Minibinder variants against a DUF4350 domain-containing protein

The target was a DUF4350 domain-containing protein.

Target sequence: MAGTPARPLVPEKLPVAIRASETVEGLARLYRKADARDRAATALRSTTRTRLAPLVGVPVSQAHAPEALLPALSAHLRGDGQSLHALLFGPPPSDDAALVRLADHLDALEREVRRP

Starting binder sequence: MGVIEKVKEALKNRDFDKLPGFSLNQILVGLVIVVVDGDDPEEAIEEYMDYIREELPKYRSPEEVDKAVEFLELFAENGIEGIEEIFEKVLNR

Predicted starting complex, target first:
Amino acid sequence: MAGTPARPLVPEKLPVAIRASETVEGLARLYRKADARDRAATALRSTTRTRLAPLVGVPVSQAHAPEALLPALSAHLRGDGQSLHALLFGPPPSDDAALVRLADHLDALEREVRRP
Amino acid sequence: MGVIEKVKEALKNRDFDKLPGFSLNQILVGLVIVVVDGDDPEEAIEEYMDYIREELPKYRSPEEVDKAVEFLELFAENGIEGIEEIFEKVLNR
Repeated sequence: MAGTPARPLVPEKLPVAIRASETVEGLARLYRKADARDRAATALRSTTRTRLAPLVGVPVSQAHAPEALLPALSAHLRGDGQSLHALLFGPPPSDDAALVRLADHLDALEREVRRP
Repeated sequence: MGVIEKVKEALKNRDFDKLPGFSLNQILVGLVIVVVDGDDPEEAIEEYMDYIREELPKYRSPEEVDKAVEFLELFAENGIEGIEEIFEKVLNR
């Protein structure tokens, strides 16, 4: 019982506390940025899949199933299904530049599908 | 440099002349990036809200401007945790 639990008692040294606080803030900012990227990418992909599905004859209820959407897209575009899989269902972007490229590629795909 | 990287730089530098050719998706993603990158996200949202209300109508329809404004309002209210629902709400109506 004695123990002082892992309470942050103590040491007090102001310069150390300031640096530790700045380090914690830096890590929180990095997490915040990565979390925002993941969420934005998920939403862009989901929205794009929902908009693409009716254009290629896939019911909206199946828009998020790769087995339904990707063959229809490949047939429409004569494209590489593996490339489409990575774009529409791939892992979250690893940095801001990757998110930016993802958004650009999703826009380009939608334009291509809508092309008369 | 890719198109969305240009959007991000234009917003960061407040160089609003460079945004007219970009899609709403590109603008909204850019806004998420620059707001989250900032030291004070609430202040950043207010500044970008002023840009959207004052400058974006010169290049976009009232519907798109309303979507961007709603996006930022919801972003201010819901934070990062709300990004997915905010995108879906704004882009699917």

All structures and binding outcomes described here were predicted in silico rather than measured.

The Asp39Gly mutant had diminished predicted binding relative to the starting binder, which served as the template. Binder Asp39, in a loop, had formed a salt bridge with target Arg29, and the variant could not be placed reliably on the target. Glycine removes the charge and loosens the backbone, and either could have contributed.

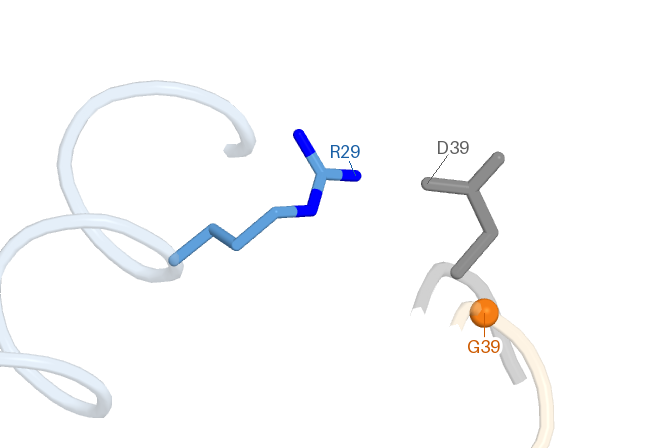
Asp39Gly beside target Arg29, with the old side chain in gray, the new one in orange and target residues in blue. Here and below, any dashes link polar atoms that lie close in one sampled model; the text follows the consensus of the predictions, so the two can differ.

When the binder was modified by Ile33Leu/Glu88Asp, its predicted affinity fell sharply. Ile33, in the binder's second helix, had rested against target Asp96 and Leu99, while Glu88, in the fifth, only grazed target Thr47. No dependable complex emerged. Both mutations were conservative, and their effects could not be separated.

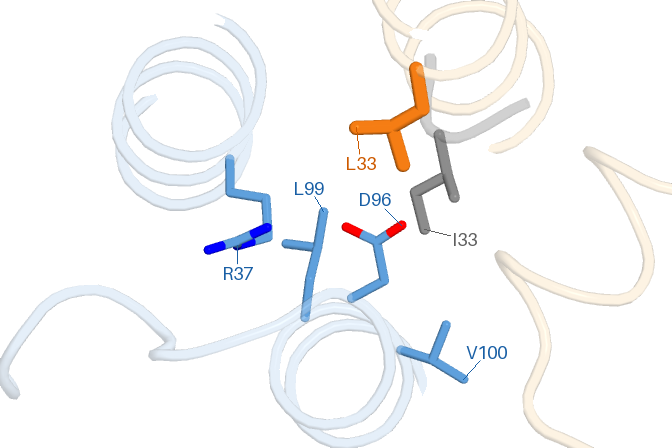
Ile33Leu with target Arg37, Asp96, Leu99 and Val100.

For Ile33His, the predicted verdict was a severely impaired binder. The binding mode became uncertain with this mutation alone, suggesting that a flat, polar ring was a poor substitute for isoleucine against target Asp96 and Leu99.

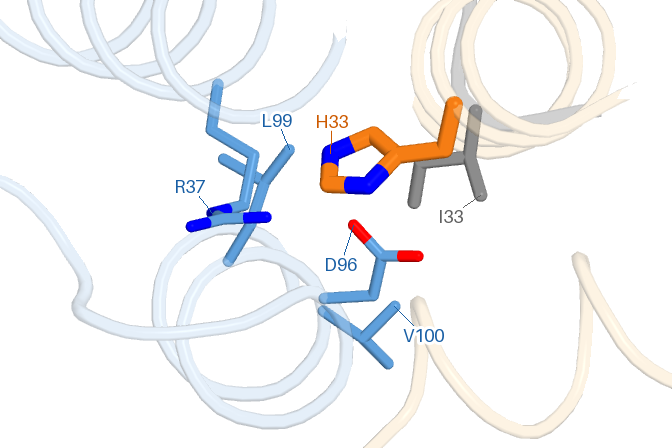
Ile33His, overlaid on the template's pose, with target Arg37, Asp96, Leu99 and Val100.

Gly2Ser/Asp37Glu was classed as strongly affinity-reducing in the prediction. Binder Gly2 had no stable contact, whereas Asp37, in the second helix, had paired with target Lys33. Glutamate keeps the charge but reaches farther, which may have upset that pairing. However, the variant gave no trustworthy pose, and an effect of the serine could not be excluded.

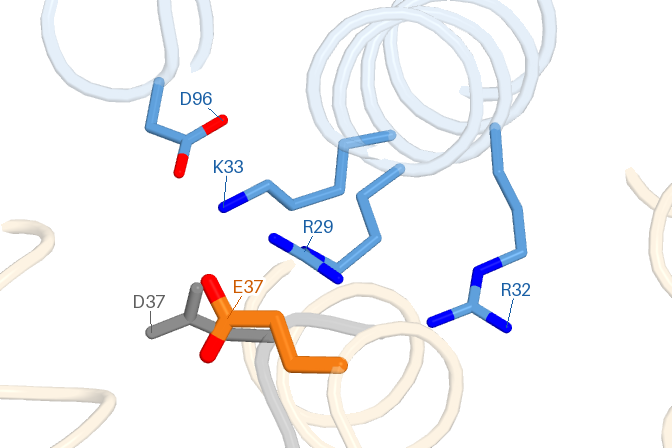
Asp37Glu with target Arg29, Arg32, Lys33 and Asp96.

With Val3Tyr/Val36Trp, predicted binding worsened. Val3, in the binder's first helix, had touched target Asp104. Val36, in the second, had nestled against target Lys33 and Ala36 and made a backbone hydrogen bond to Arg32. The aromatic replacements may have been too bulky, though the new complex was too uncertain to show a clash.

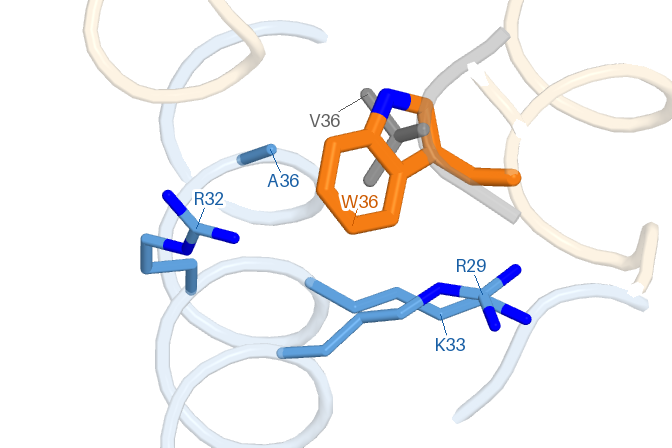
Val36Trp with target Arg29, Arg32, Lys33 and Ala36.

The Glu42Asp/Tyr59Lys/Leu91Phe mutant showed greatly diminished predicted binding and no reliable placement. Only Leu91, in the binder's fifth helix, had made steady contact, against target Thr47. Phenylalanine might have fitted poorly there, or the two mutations in the third helix might have disturbed the binder's fold.

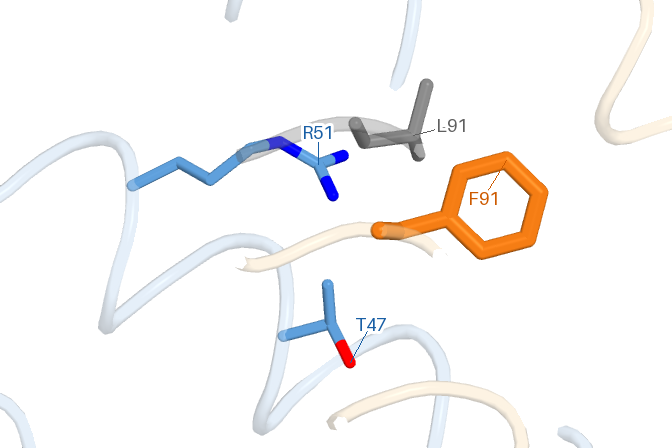
Leu91Phe with target Thr47 and Arg51.

Through Phe22Lys, predicted affinity rose, and this variant became the template. Neither residue at this loop position touched the target consistently, so any effect was probably indirect. Elsewhere, binder Val3 and Val29 gained contact with target Val100, and binder Ile4 with target Asp96, while Val29 left target Leu44.

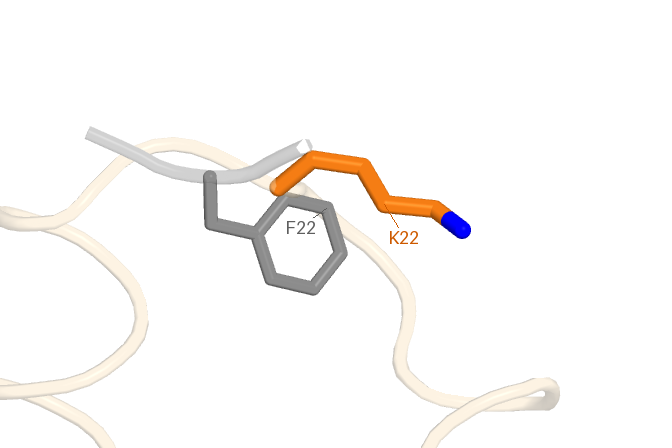
Phe22Lys, with no target residue near enough to be drawn.

The computed verdict on Asp37His/Glu88Lys was a much weaker binder. Binder Asp37 had made a salt bridge with target Lys33 and a backbone hydrogen bond to Arg29, but histidine instead leaned on and hydrogen-bonded to target Asp96. The binder shifted, and its Val36 and Gly38 lost their backbone hydrogen bonds to target Arg32. Position 88 still only brushed target Thr47, making the loss of the acid beside a basic patch the likelier cause.

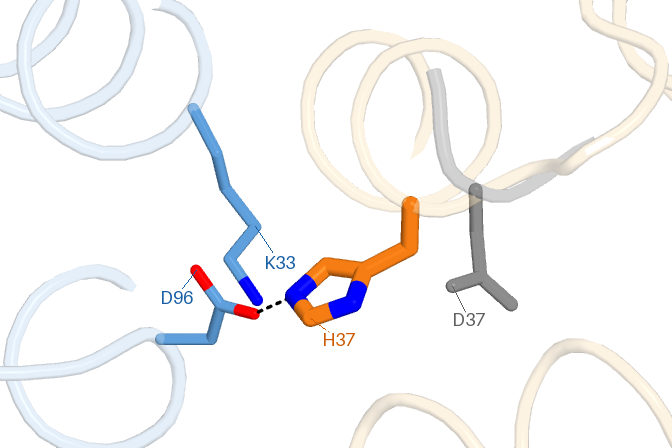
Asp37His with target Lys33 and Asp96, the previous binder overlaid on the new pose.

Glu81Gln was predicted to be roughly affinity-neutral and was not kept. This fifth-helix residue retained its backbone hydrogen bond to target Arg39 and added packing against it, while binder Gly38 lost its bond to target Arg32. A bond through the backbone plausibly had little need of the side chain's charge.

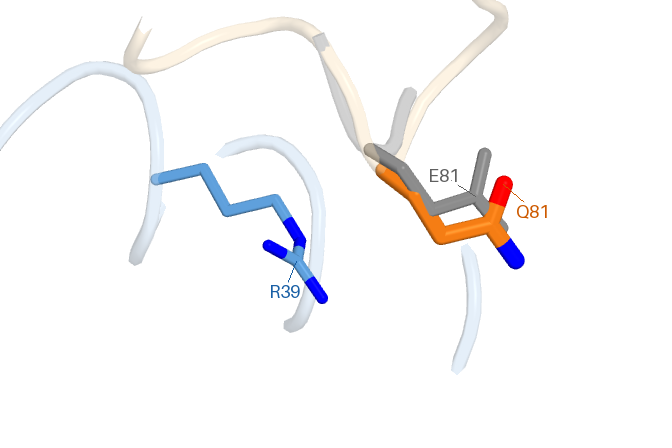
Glu81Gln with target Arg39.

As a consequence of Val3Trp/Ile33Lys/Asp39Glu, modelled binding worsened. Binder Trp3 kept the contact with target Val100, and the new lysine formed a salt bridge with target Asp96 but gave up Leu99. Binder Glu39 failed to hold target Arg29. The pose moved, bringing binder Asp37 near the like-charged target Asp96 and undoing contacts made by binder Ile4, Val29 and Val36. The new ion pair apparently did not offset these losses.

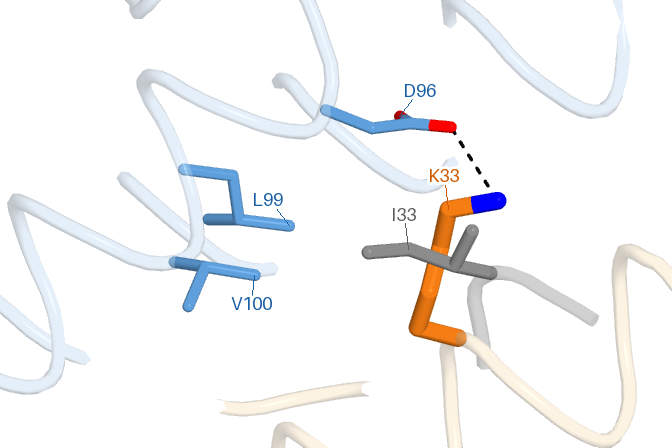
Ile33Lys with target Asp96, Leu99 and Val100.

In the Asp37Lys/Ile83Phe/Phe87Asp mutant, predicted binding was greatly diminished. Binder Ile83 and Phe87, in the fifth helix, had together covered target Ala36, Arg39, Ala40, Ala43 and Leu44, and no credible complex was obtained after the changes. Aspartate on that largely nonpolar surface, extra bulk at position 83 and a lysine facing target Lys33 were all plausible causes.

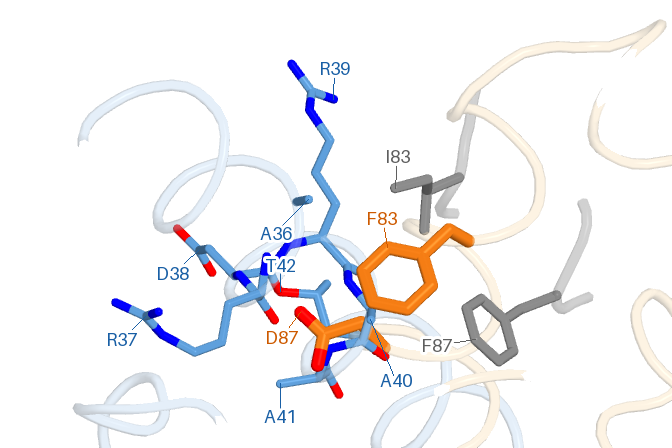
Phe87Asp and Ile83Phe, overlaid on the template's pose, with target Ala36, Arg37, Asp38, Arg39, Ala40, Ala41 and Thr42.

With the binder modified by Val3Lys/Val29Thr/Ile80Ala, expected affinity fell. Binder Lys3 left target Val100 and scarcely reached Asp104. In the second helix, Thr29 kept target Leu99 but traded Val100 for Ala103. In the fifth, Ile80 had covered target Arg32, Asp35 and Ala36, whereas alanine only skimmed Arg39. The pose shifted and binder Gly38 lost its bond to target Arg32. Reduced hydrophobic packing was a likely explanation, though no mutation was isolated.

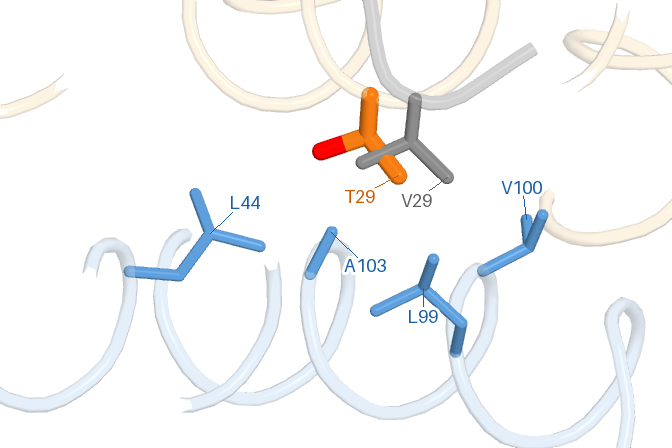
Val29Thr with target Leu44, Leu99, Val100 and Ala103.

Val3Glu/Ile83Leu was predicted to give an improved binder and became the template. Binder Glu3 left target Val100 and sat near the like-charged Asp104, while Leu83 kept target Ala36 and Arg39 but lost Ala40. The backbone bonds from binder Val36 and Gly38 to target Arg32 also disappeared. These contacts did not explain the gain, although both new residues favor helices more than their β-branched predecessors.

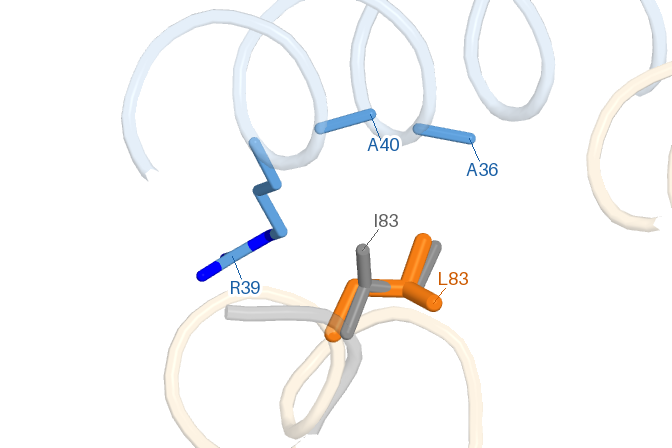
Ile83Leu with target Ala36, Arg39 and Ala40.

The prediction classed Gln26Ile/Ile33Lys/Leu91Trp as strongly affinity-reducing, with no well-defined pose. Binder Gln26, in the second helix, had lain against target Asp104, and Ile33 against Asp96 and Leu99. Binder Leu91 had contacted target Thr47 and made a backbone hydrogen bond to Arg51. Any of the three could have mattered, but every variant replacing Ile33 had fared worse.

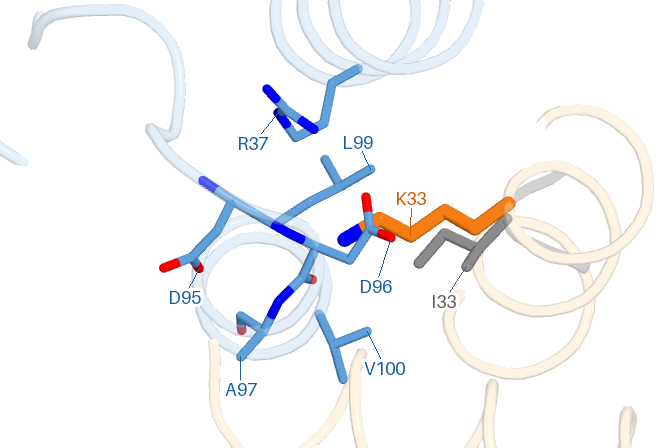
Ile33Lys, overlaid on the template's pose, with target Arg37, Asp95, Asp96, Ala97, Leu99 and Val100.

For Glu84Asp, computed binding worsened. Glu84, in the binder's fifth helix, had stretched across target Arg39, Thr42 and Ala43. Aspartate touched only Arg39, albeit with a salt bridge. Reach therefore seemed more valuable than the ion pair, and aspartate's lower helix propensity may also have counted.

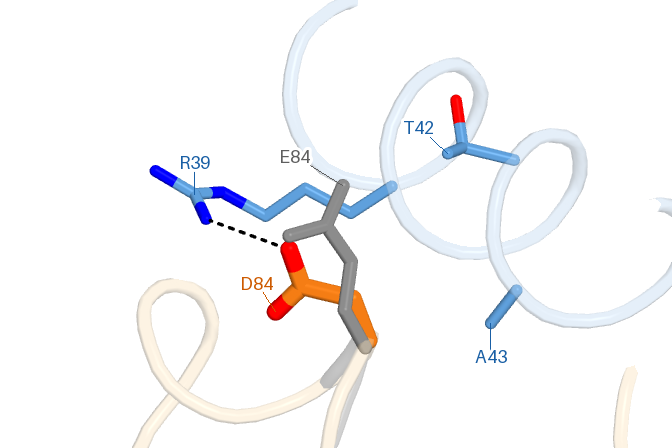
Glu84Asp with target Arg39, Thr42 and Ala43.

The Gln26Lys mutant largely preserved predicted binding, and the template stayed unchanged. The lysine kept glutamine's contact with target Asp104, formed a salt bridge with it and also reached Val100. The cost of desolvating the charges may have cancelled the benefit.

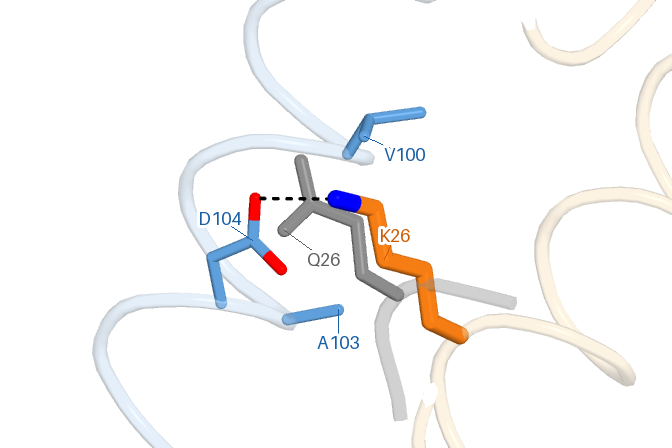
Gln26Lys with target Val100, Ala103 and Asp104.

Through Val7Ala/Val36Thr/Asp66Glu, predicted affinity rose, and the mutations were kept. Binder Val36 had sat against target Arg32, Lys33 and Ala36, whereas the similarly sized but polar threonine hydrogen-bonded to Lys33. Binder Ile33 lost contact with target Leu99. Positions 7 and 66, in the first and fourth helices, made no steady contact before or after. The hydrogen bond may have helped, but effects within the binder could not be ruled out.

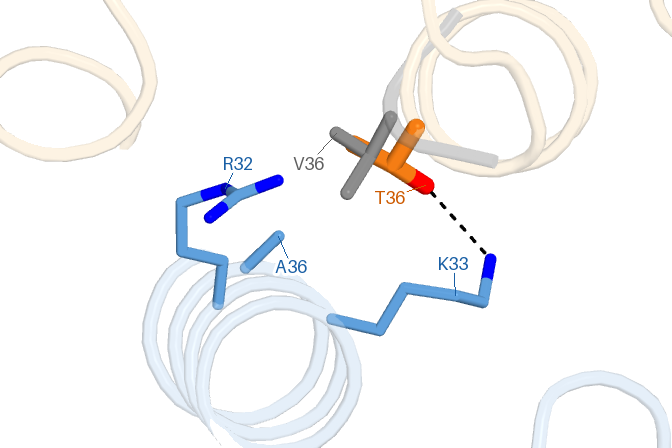
Val36Thr with target Arg32, Lys33 and Ala36.

The best design overall carried Val3Glu/Val7Ala/Phe22Lys/Val36Thr/Asp66Glu/Ile83Leu. Its predicted binding was far better than that of the starting binder, and its interface was modelled with confidence.

Final binder sequence: MGEIEKAKEALKNRDFDKLPGKSLNQILVGLVIVVTDGDDPEEAIEEYMDYIREELPKYRSPEEVEKAVEFLELFAENGIEGLEEIFEKVLNR

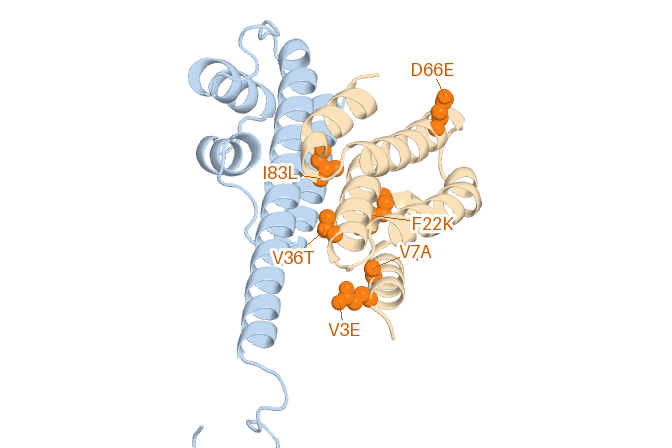
The final complex, with the target in pale blue, the binder in pale orange and side chains differing from the start as orange spheres.

The predictions favored a binder that laid hydrophobic side chains from its second and fifth helices along the target's helices. Binder Ile80, Leu83, Phe87 and Leu91 covered the target from Arg32 to Thr47, with the long Glu84 reaching Thr42. Binder Val29 met target Leu99 and Val100, and isoleucine remained preferred at position 33, even though its final contact was with Asp96 alone.

Around this core, the favored design placed short acids at binder positions 37 and 39 against target Lys33 and Arg29, with a small polar residue at 36. Binder Ser23 and Asn25 hydrogen-bonded to target Asp107, and Gln26 to Asp104. Position 26 tolerated lysine, and position 81, which bonded through its backbone, tolerated glutamine.

The predictions argued against replacing Ile33 or Asp39 and against shortening Glu84. Less certainly, since these mutations came in combinations, they disfavored replacing Asp37, putting aromatics at binder positions 36, 83 or 91, and trimming or charging the hydrophobic face. An added salt bridge was not enough to improve predicted binding, least of all when it displaced packing.